# Designing a minibinder against a KilA-N domain

The target is a bacterial KilA-N DNA-binding domain-containing protein: MEWIKNKDEMMIVNQEFLASRIYTIRGQKVMIDFELAEIYGYETKRFNEQVKNNIEKFDDDFRFQLTKDEWEFLRSKFSTSKPEAGSGGRRYLPFAFTEQGIYMLMTVLKGELAVKQSKALIWTF

The starting binder has 65 residues: SLTPEEWREFDRLKEKLLAAEAESRKRSKEARSGDPDAIRRARAAKANLKRAFREMRAFLMRLPN

Predicted structure:
């Protein structure tokens, strides 16, 4: 499966790519906000703004902020230099989204890319 | 691409999810009182939200790759 190079085209992701971005935190499978943003074709800041504008729909069952220790642990598992801490704004700790949180993202994000990528994510979880 | 029929079903399921989530949130707030009827309603609302998640999942899995 190949990546779609044009940002206006839907990104094709394979299951291995998605599975490598699913982590276990607090006994739950989650994906991290800046990786979800990339998958949906959003800048992290814009992605987090969409969620923030709908924050009442995202309790801790759906989305939670990582603690510093949780984030440091995840950074230690990357095979190369870690991504910059605090993606999507100033030095904030990233948010983790559960499978249920991904369903709620489908009600917030727009367009055919949101549907196709949500299907791929849900299949992988 | 989704057909017009698939878009309509997706939109219906999104509306169902939104309604179920809003109801679950409302009933959970009411259940903070400890009233047994409020607790039963909150549990029912949470079960309904889980059903809405499962329906959406089933729909997505039926879509062509």
């Amino acid at each position: 499966m190949e990546w779609i190079k044009n940002k206006d085209e839907m990104m094709i992701v394979n299951q291995e790519f998605l599975a490598s971005r699913i982590y276990t935190i607090r006994g739950q499978k989650v994906m991290i906000d800046f990786e979800l943003a990339e998958i949906y074709g959003y800048e992290t800041k814009r992605f987090n703004e969409q969620v923030k504008n709908n924050i009442e729909k995202f309790d801790d069952d759906f989305r939670f902020q990582l603690t510093k220790d949780e984030w440091e642990f995840l950074r230690s598992k990357f095979s190369t230099s870690k991504p910059e801490a605090g993606s999507g704004g100033r030095r904030y700790l990233p948010f983790a989204f559960t499978e249920q949180g991904i369903y709620m993202l489908m009600t917030v994000l727009k367009g055919e890319l949101a549907v196709k990528q949500s299907k791929a994510l849900i299949w992988t979880f | 691409s989704l057909t017009p029929e698939e878009w309509r079903e997706f939109d219906r399921l999104k509306e169902k999810l939104l309604a179920a989530e809003a109801e679950s949130r409302k009933r959970s707030k009411e259940a903070r009182s400890g009233d047994p009827d409020a607790i039963r309603r909150a549990r029912a609302a949470k079960a309904n939200l889980k059903r809405a998640f499962r329906e959406m999942r089933a729909f997505l899995m039926r879509l062509p790759n």

The binder's two helices face a mostly helical site. The target offers hydrophobic surface at F62, Y103, M104, M106, V115, I122 and W123, with charges at E56, K57, D61, E112 and K119. All structures and outcomes here are a model's predictions, and real binding may differ.

Each round mutates the current lead and is compared with it. Residues belong to the binder unless marked as the target's.

## Round 1

Problem: What does L60Y+L63T do at the end of helix 2 and the loop beyond?

Solution: Computed binding goes down. Y60 extends leucine's reach to target Y103 and I122, and T63 adds a hydrogen bond to target K119. At the other end, however, S1 and L2 lose contacts. The starting design remains the lead.

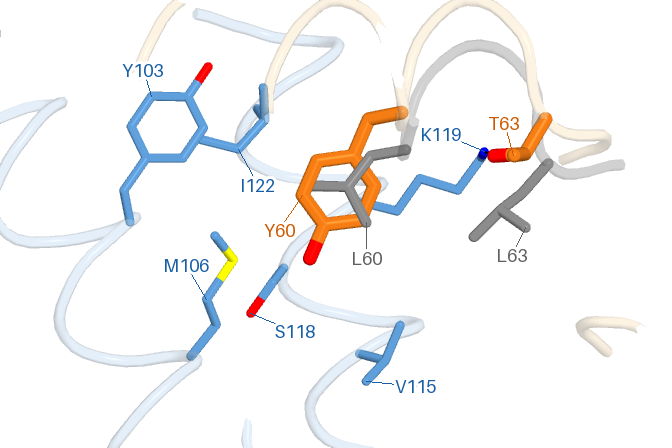
L60Y+L63T near target Y103, M106, K119 and I122, with old side chains gray, new ones orange and target residues blue. Each close-up shows one of several predicted models, with close polar atoms joined by dashes; only those that persist from model to model count as bonds in the text.

## Round 2

Problem: How does L2I+A58S, in the opening loop and helix 2, fare?

Solution: It is predicted to be beneficial and becomes the lead. L2 touched target V115; I2 also reaches target E112 and K116, and its backbone hydrogen-bonds to the glutamate as S1 lets go. Position 58 has no lasting contact, so isoleucine is the likelier, though unproven, contributor.

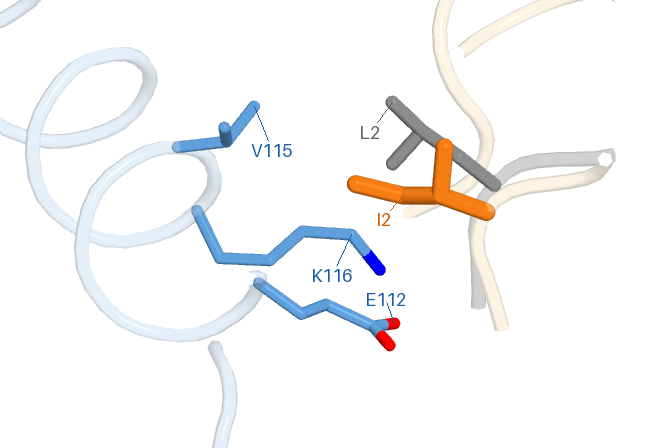
L2I beside target E112, V115 and K116.

## Round 3

Problem: What if I2V+E21D shortens side chains in the opening loop and helix 1?

Solution: Computed binding drops sharply. V2 loses target V115 and K116, while D21 keeps target M104 but loses target F62. Both may simply be too short.

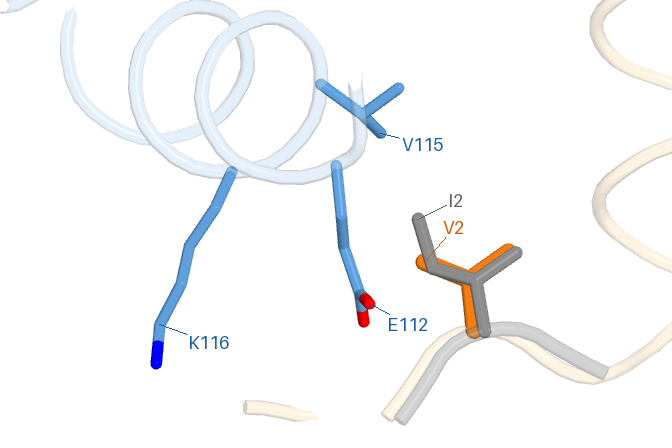
I2V with target E112, V115 and K116.

## Round 4

Problem: How does K14R+M61Q, one mutation in each helix, compare?

Solution: It is predicted to be severely damaging, and the model cannot place the binder reliably. In the lead, K14 grazes target M106 and T107, and M61 rests against target K119 and W123. Polar glutamine may suit that tryptophan poorly, but arginine could also be responsible.

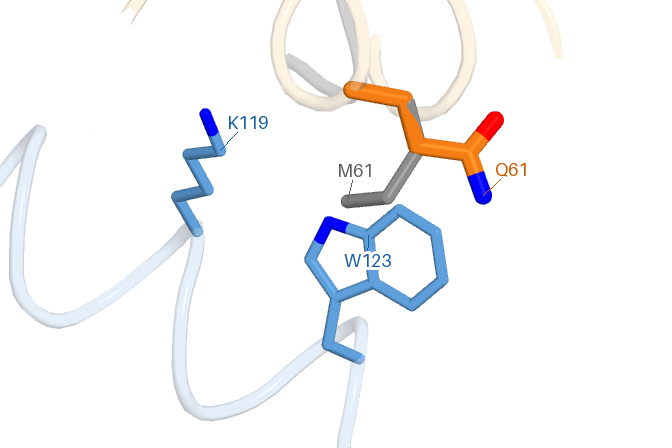
M61Q near target K119 and W123.

## Round 5

Problem: What follows from L18Y+M56K, again spanning both helices?

Solution: This scores far below the lead, with no dependable binding arrangement. Tyrosine may crowd L18's place against target K57 and T107, while lysine may bring a charge into M56's hydrophobic contact with target Y103 and M106.

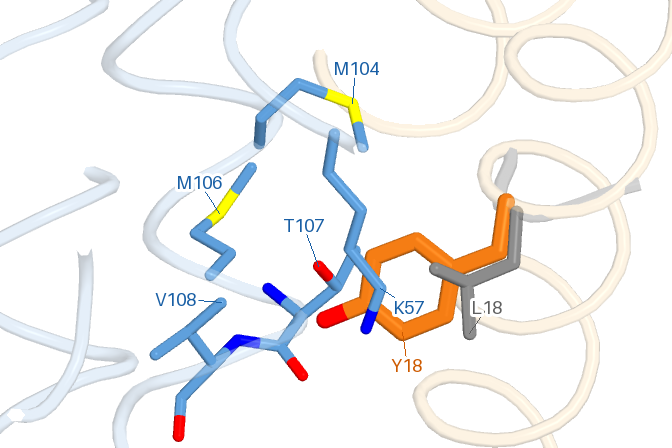
L18Y laid onto the earlier design's pose, near target K57, M106 and T107.

## Round 6

Problem: What is the effect of F10Y+E21H in helix 1?

Solution: Computed binding goes up, and this becomes the lead. H21 retains glutamate's contacts with target F62 and M104, adds target K57 and hydrogen-bonds to target D59, which also forms a salt bridge with R25. Y10 keeps target V115 but loses target M106. A compact, polar ring plausibly suits the mixed surface at 21, though neither mutation is tested alone.

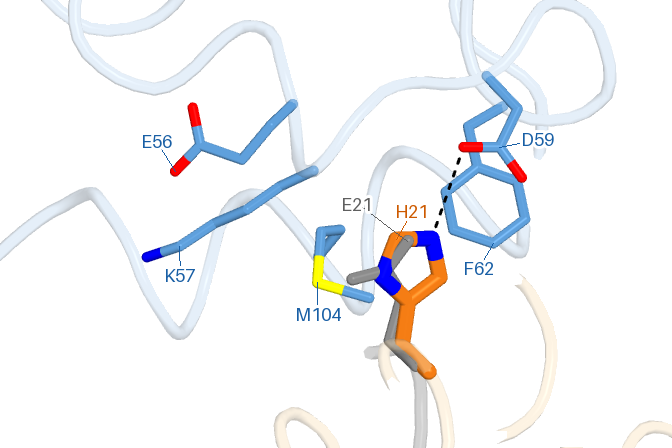
E21H among target K57, D59, F62 and M104.

## Round 7

Problem: Where does I2A+R57K, in the opening loop and helix 2, leave the design?

Solution: It is expected to be a much weaker binder. A2 gives up isoleucine's hold on target E112 and V115. K57 gains a salt bridge to target E99 but loses target I122. The new charge pair apparently cannot repay the lost packing.

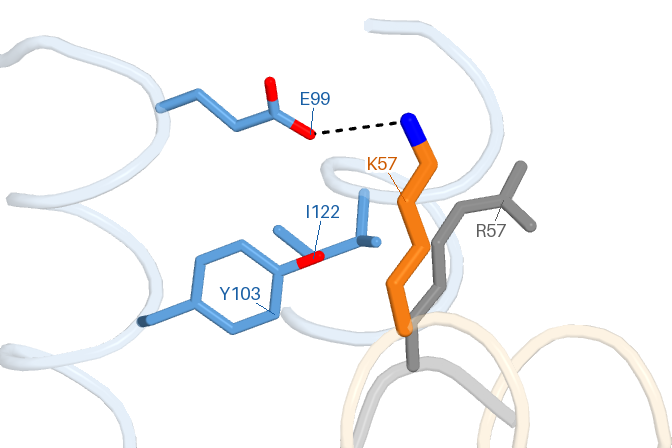
Binder R57K near target E99, Y103 and I122.

## Round 8

Problem: What if I2A comes with a larger helix 1 ring, in I2A+H21Y?

Solution: The pair is predicted to be deleterious. Y21 preserves histidine's packing and hydrogen-bonds to the backbone of target E56 and D59, but A2 only brushes target E112. Since alanine again loses contacts, tyrosine itself may be blameless.

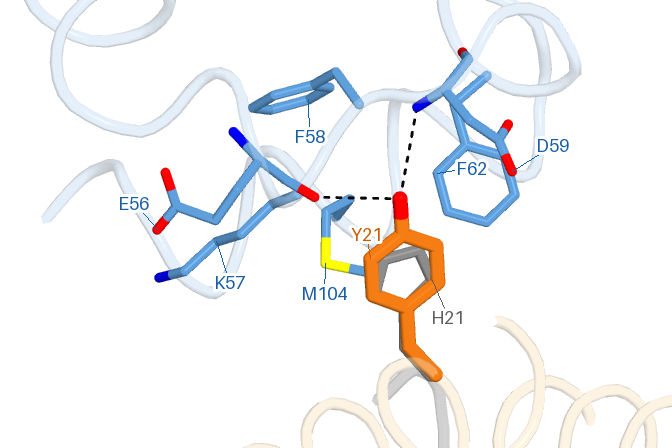
H21Y among target E56, K57, D59, F62 and M104.

## Round 9

Problem: What do the charges of I2K+L18D bring to the opening loop and helix 1?

Solution: Computed binding falls. K2 forms a salt bridge with target E112, and D18 forms one with target K57 while hydrogen-bonding to target T107. Charges pay to shed water, so these pairs may be worth less than the hydrophobic contacts they replace.

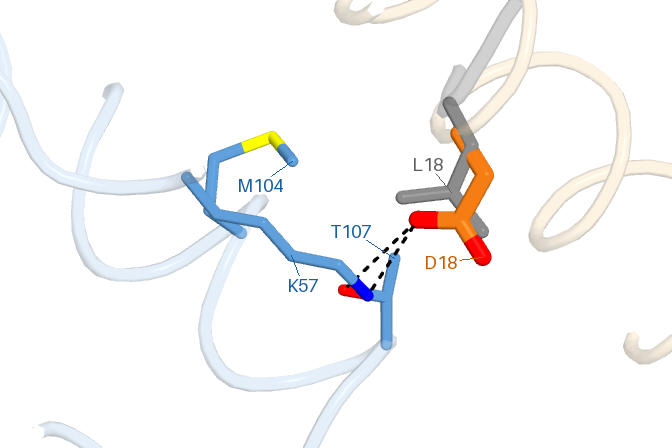
L18D near target K57, M104 and T107.

## Round 10

Problem: How does I2N+M56W, in the opening loop and helix 2, perform?

Solution: It is predicted to be strongly deleterious. N2 scarcely reaches target E112. W56 loses target Y103, and nearby L60 loses its packing against target M106 and K119, suggesting that the bulky ring disturbs the helix's fit.

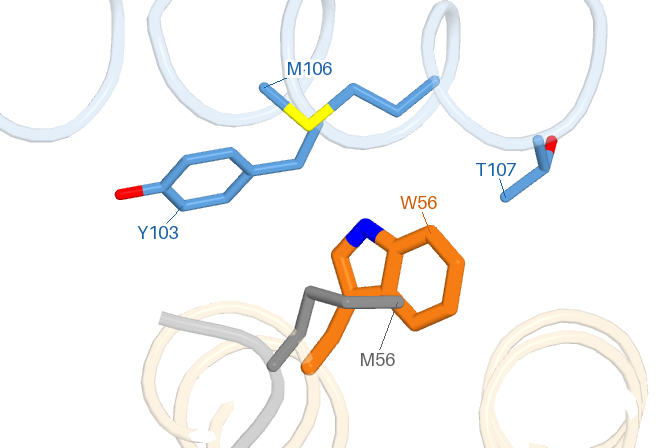
M56W beside target Y103, M106 and T107.

## Round 11

Problem: What happens with Y10W+R25N, near opposite ends of helix 1?

Solution: The variant scores below the lead. W10 regains target M106, but N25 lacks arginine's salt bridge to target D59 and its hydrogen bond to the backbone of target E56. The shorter reach may outweigh the ring's added contact.

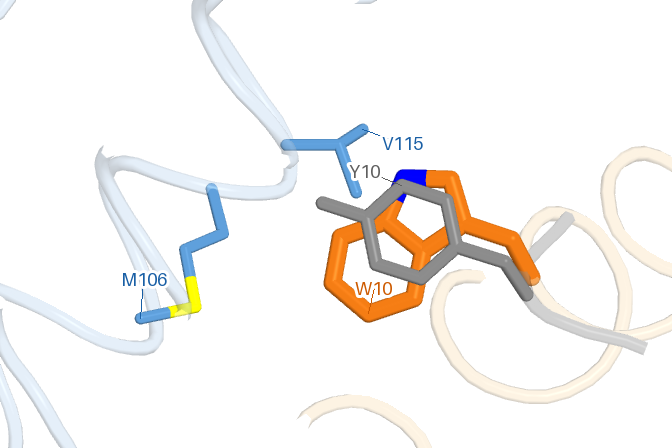
Y10W beside target M106 and V115.

## Round 12

Problem: What comes of the adjacent helix 1 mutations H21M+A22K?

Solution: Computed binding goes down steeply. M21 keeps target F62 and M104 but loses target K57 and D59, and K46 loses its salt bridge to target D61. Position 22 makes no steady contact, so suspicion falls on removing the histidine.

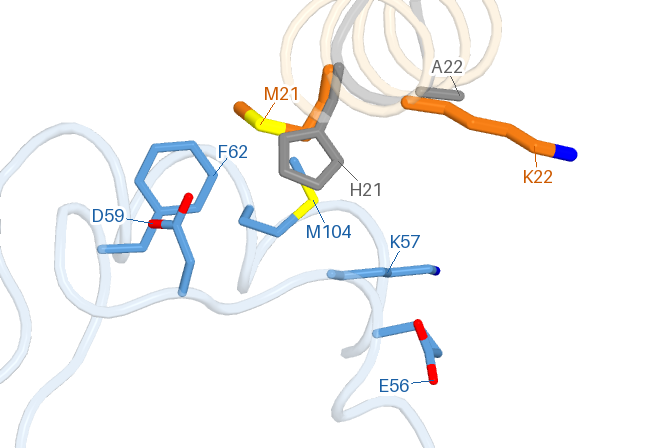
H21M+A22K near target K57, D59, F62 and M104.

## Round 13

Problem: How do two phenylalanines in helix 1, L17F+H21F, fare?

Solution: This is expected to be a weaker binder. Where L17 grazed target Y103, F17 lies against target Y103, M104 and T107. F21 keeps histidine's packing but cannot offer its side-chain hydrogen bond, and the K46 salt bridge disappears. Extra hydrophobic contact seems insufficient compensation.

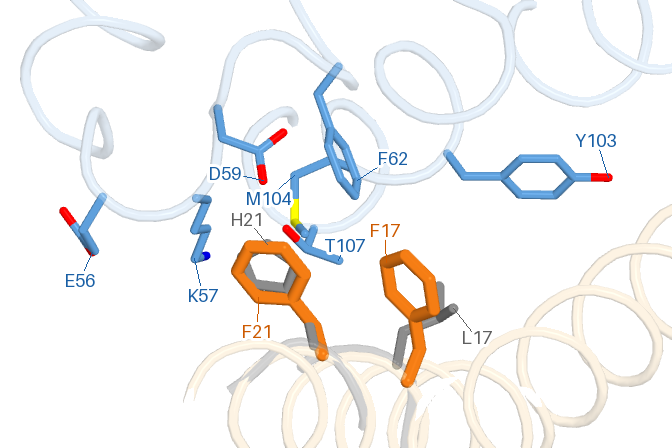
L17F+H21F near target K57, F62, Y103, M104 and T107.

## Round 14

Problem: What does H21E+F53L do, restoring helix 1's glutamate while changing helix 2?

Solution: It scores far below the lead. E21 loses target K57 and D59, and its negative charge may sit poorly near that aspartate. L53 touches target Q100 and Y103 just as phenylalanine did, so the contacts leave its role unclear.

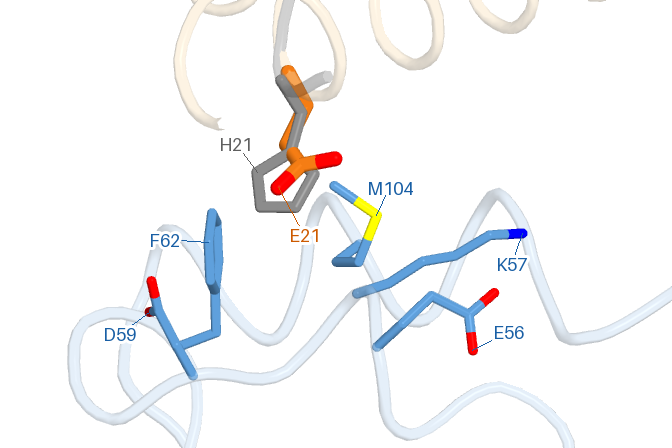
H21E among target K57, D59, F62 and M104.

## Round 15

Problem: How does K16V+F53M, in helices 1 and 2, compare?

Solution: It is predicted to be advantageous and becomes the lead. M53 keeps target Q100 and Y103, while position 16 stays out of steady contact. L49 now meets target F62, H21 hydrogen-bonds to the backbone of target K57, and R25 rests against target E56; both H21 and R25 lose their bonds to target D59. Flexible methionine may let the helices settle differently, though valine could contribute.

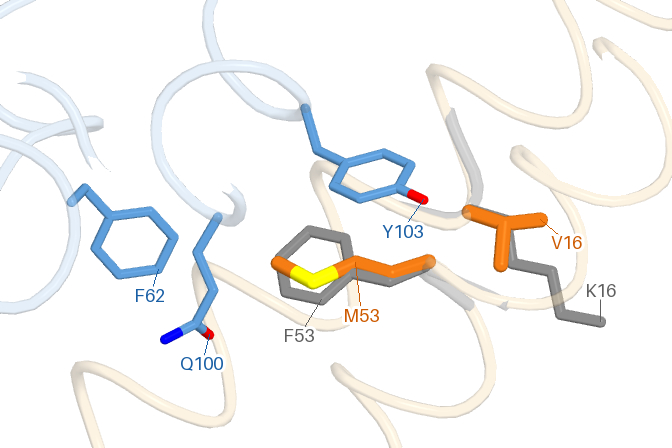
K16V+F53M with target F62, Q100 and Y103.

## Round 16

Problem: What results from L17I+M56F, one hydrophobic swap per helix?

Solution: The pair is predicted to be very damaging. I17, like leucine, only skims the target. F56 loses target Y103, and L60 loses its packing against target K119. This echoes W56, suggesting that rings fit poorly here.

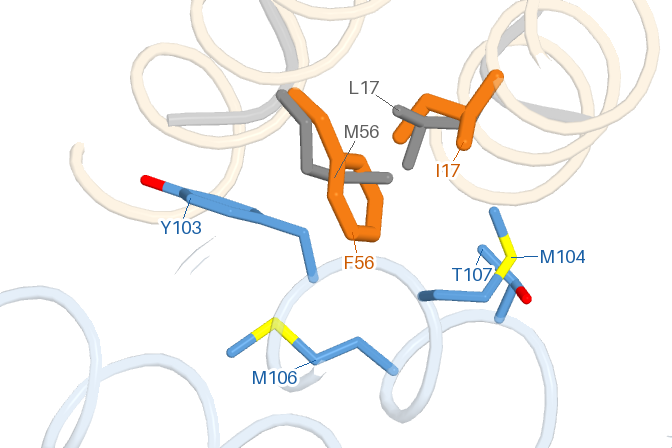
L17I+M56F near target Y103, M104, M106 and T107.

## What the target wants

The best design comes from round 15. It carries L2I+F10Y+K16V+E21H+F53M+A58S and, with a confidently modelled interface, is expected to be a much stronger binder than the start.

Its sequence is: SITPEEWREYDRLKEVLLAAHAESRKRSKEARSGDPDAIRRARAAKANLKRAMREMRSFLMRLPN

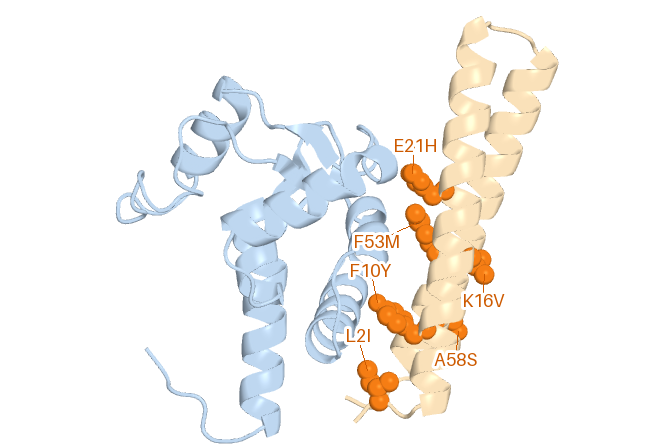
The final complex, with the target pale blue, the binder pale orange and the changed side chains as orange spheres.

Because mutations come in pairs, individual preferences are inferences. The predictions favor isoleucine at 2, joining W7 and Y10 around target V115. Along helix 1, they favor leucine at 18 against target K57 and T107, a compact, hydrogen-bonding histidine at 21 beside target F62 and M104, and a long arginine at 25.

On helix 2, they favor flexible methionines at 53 and 56 around target Y103, with R57 reaching target I122, L60 against target M106 and M61 against target W123. At the edges, K46 pairs with target D61 and the tail hydrogen-bonds to target K119.

The predictions argue against small or polar residues at 2, acids at 21, rings or lysine at 56, and trading hydrophobic packing for new salt bridges.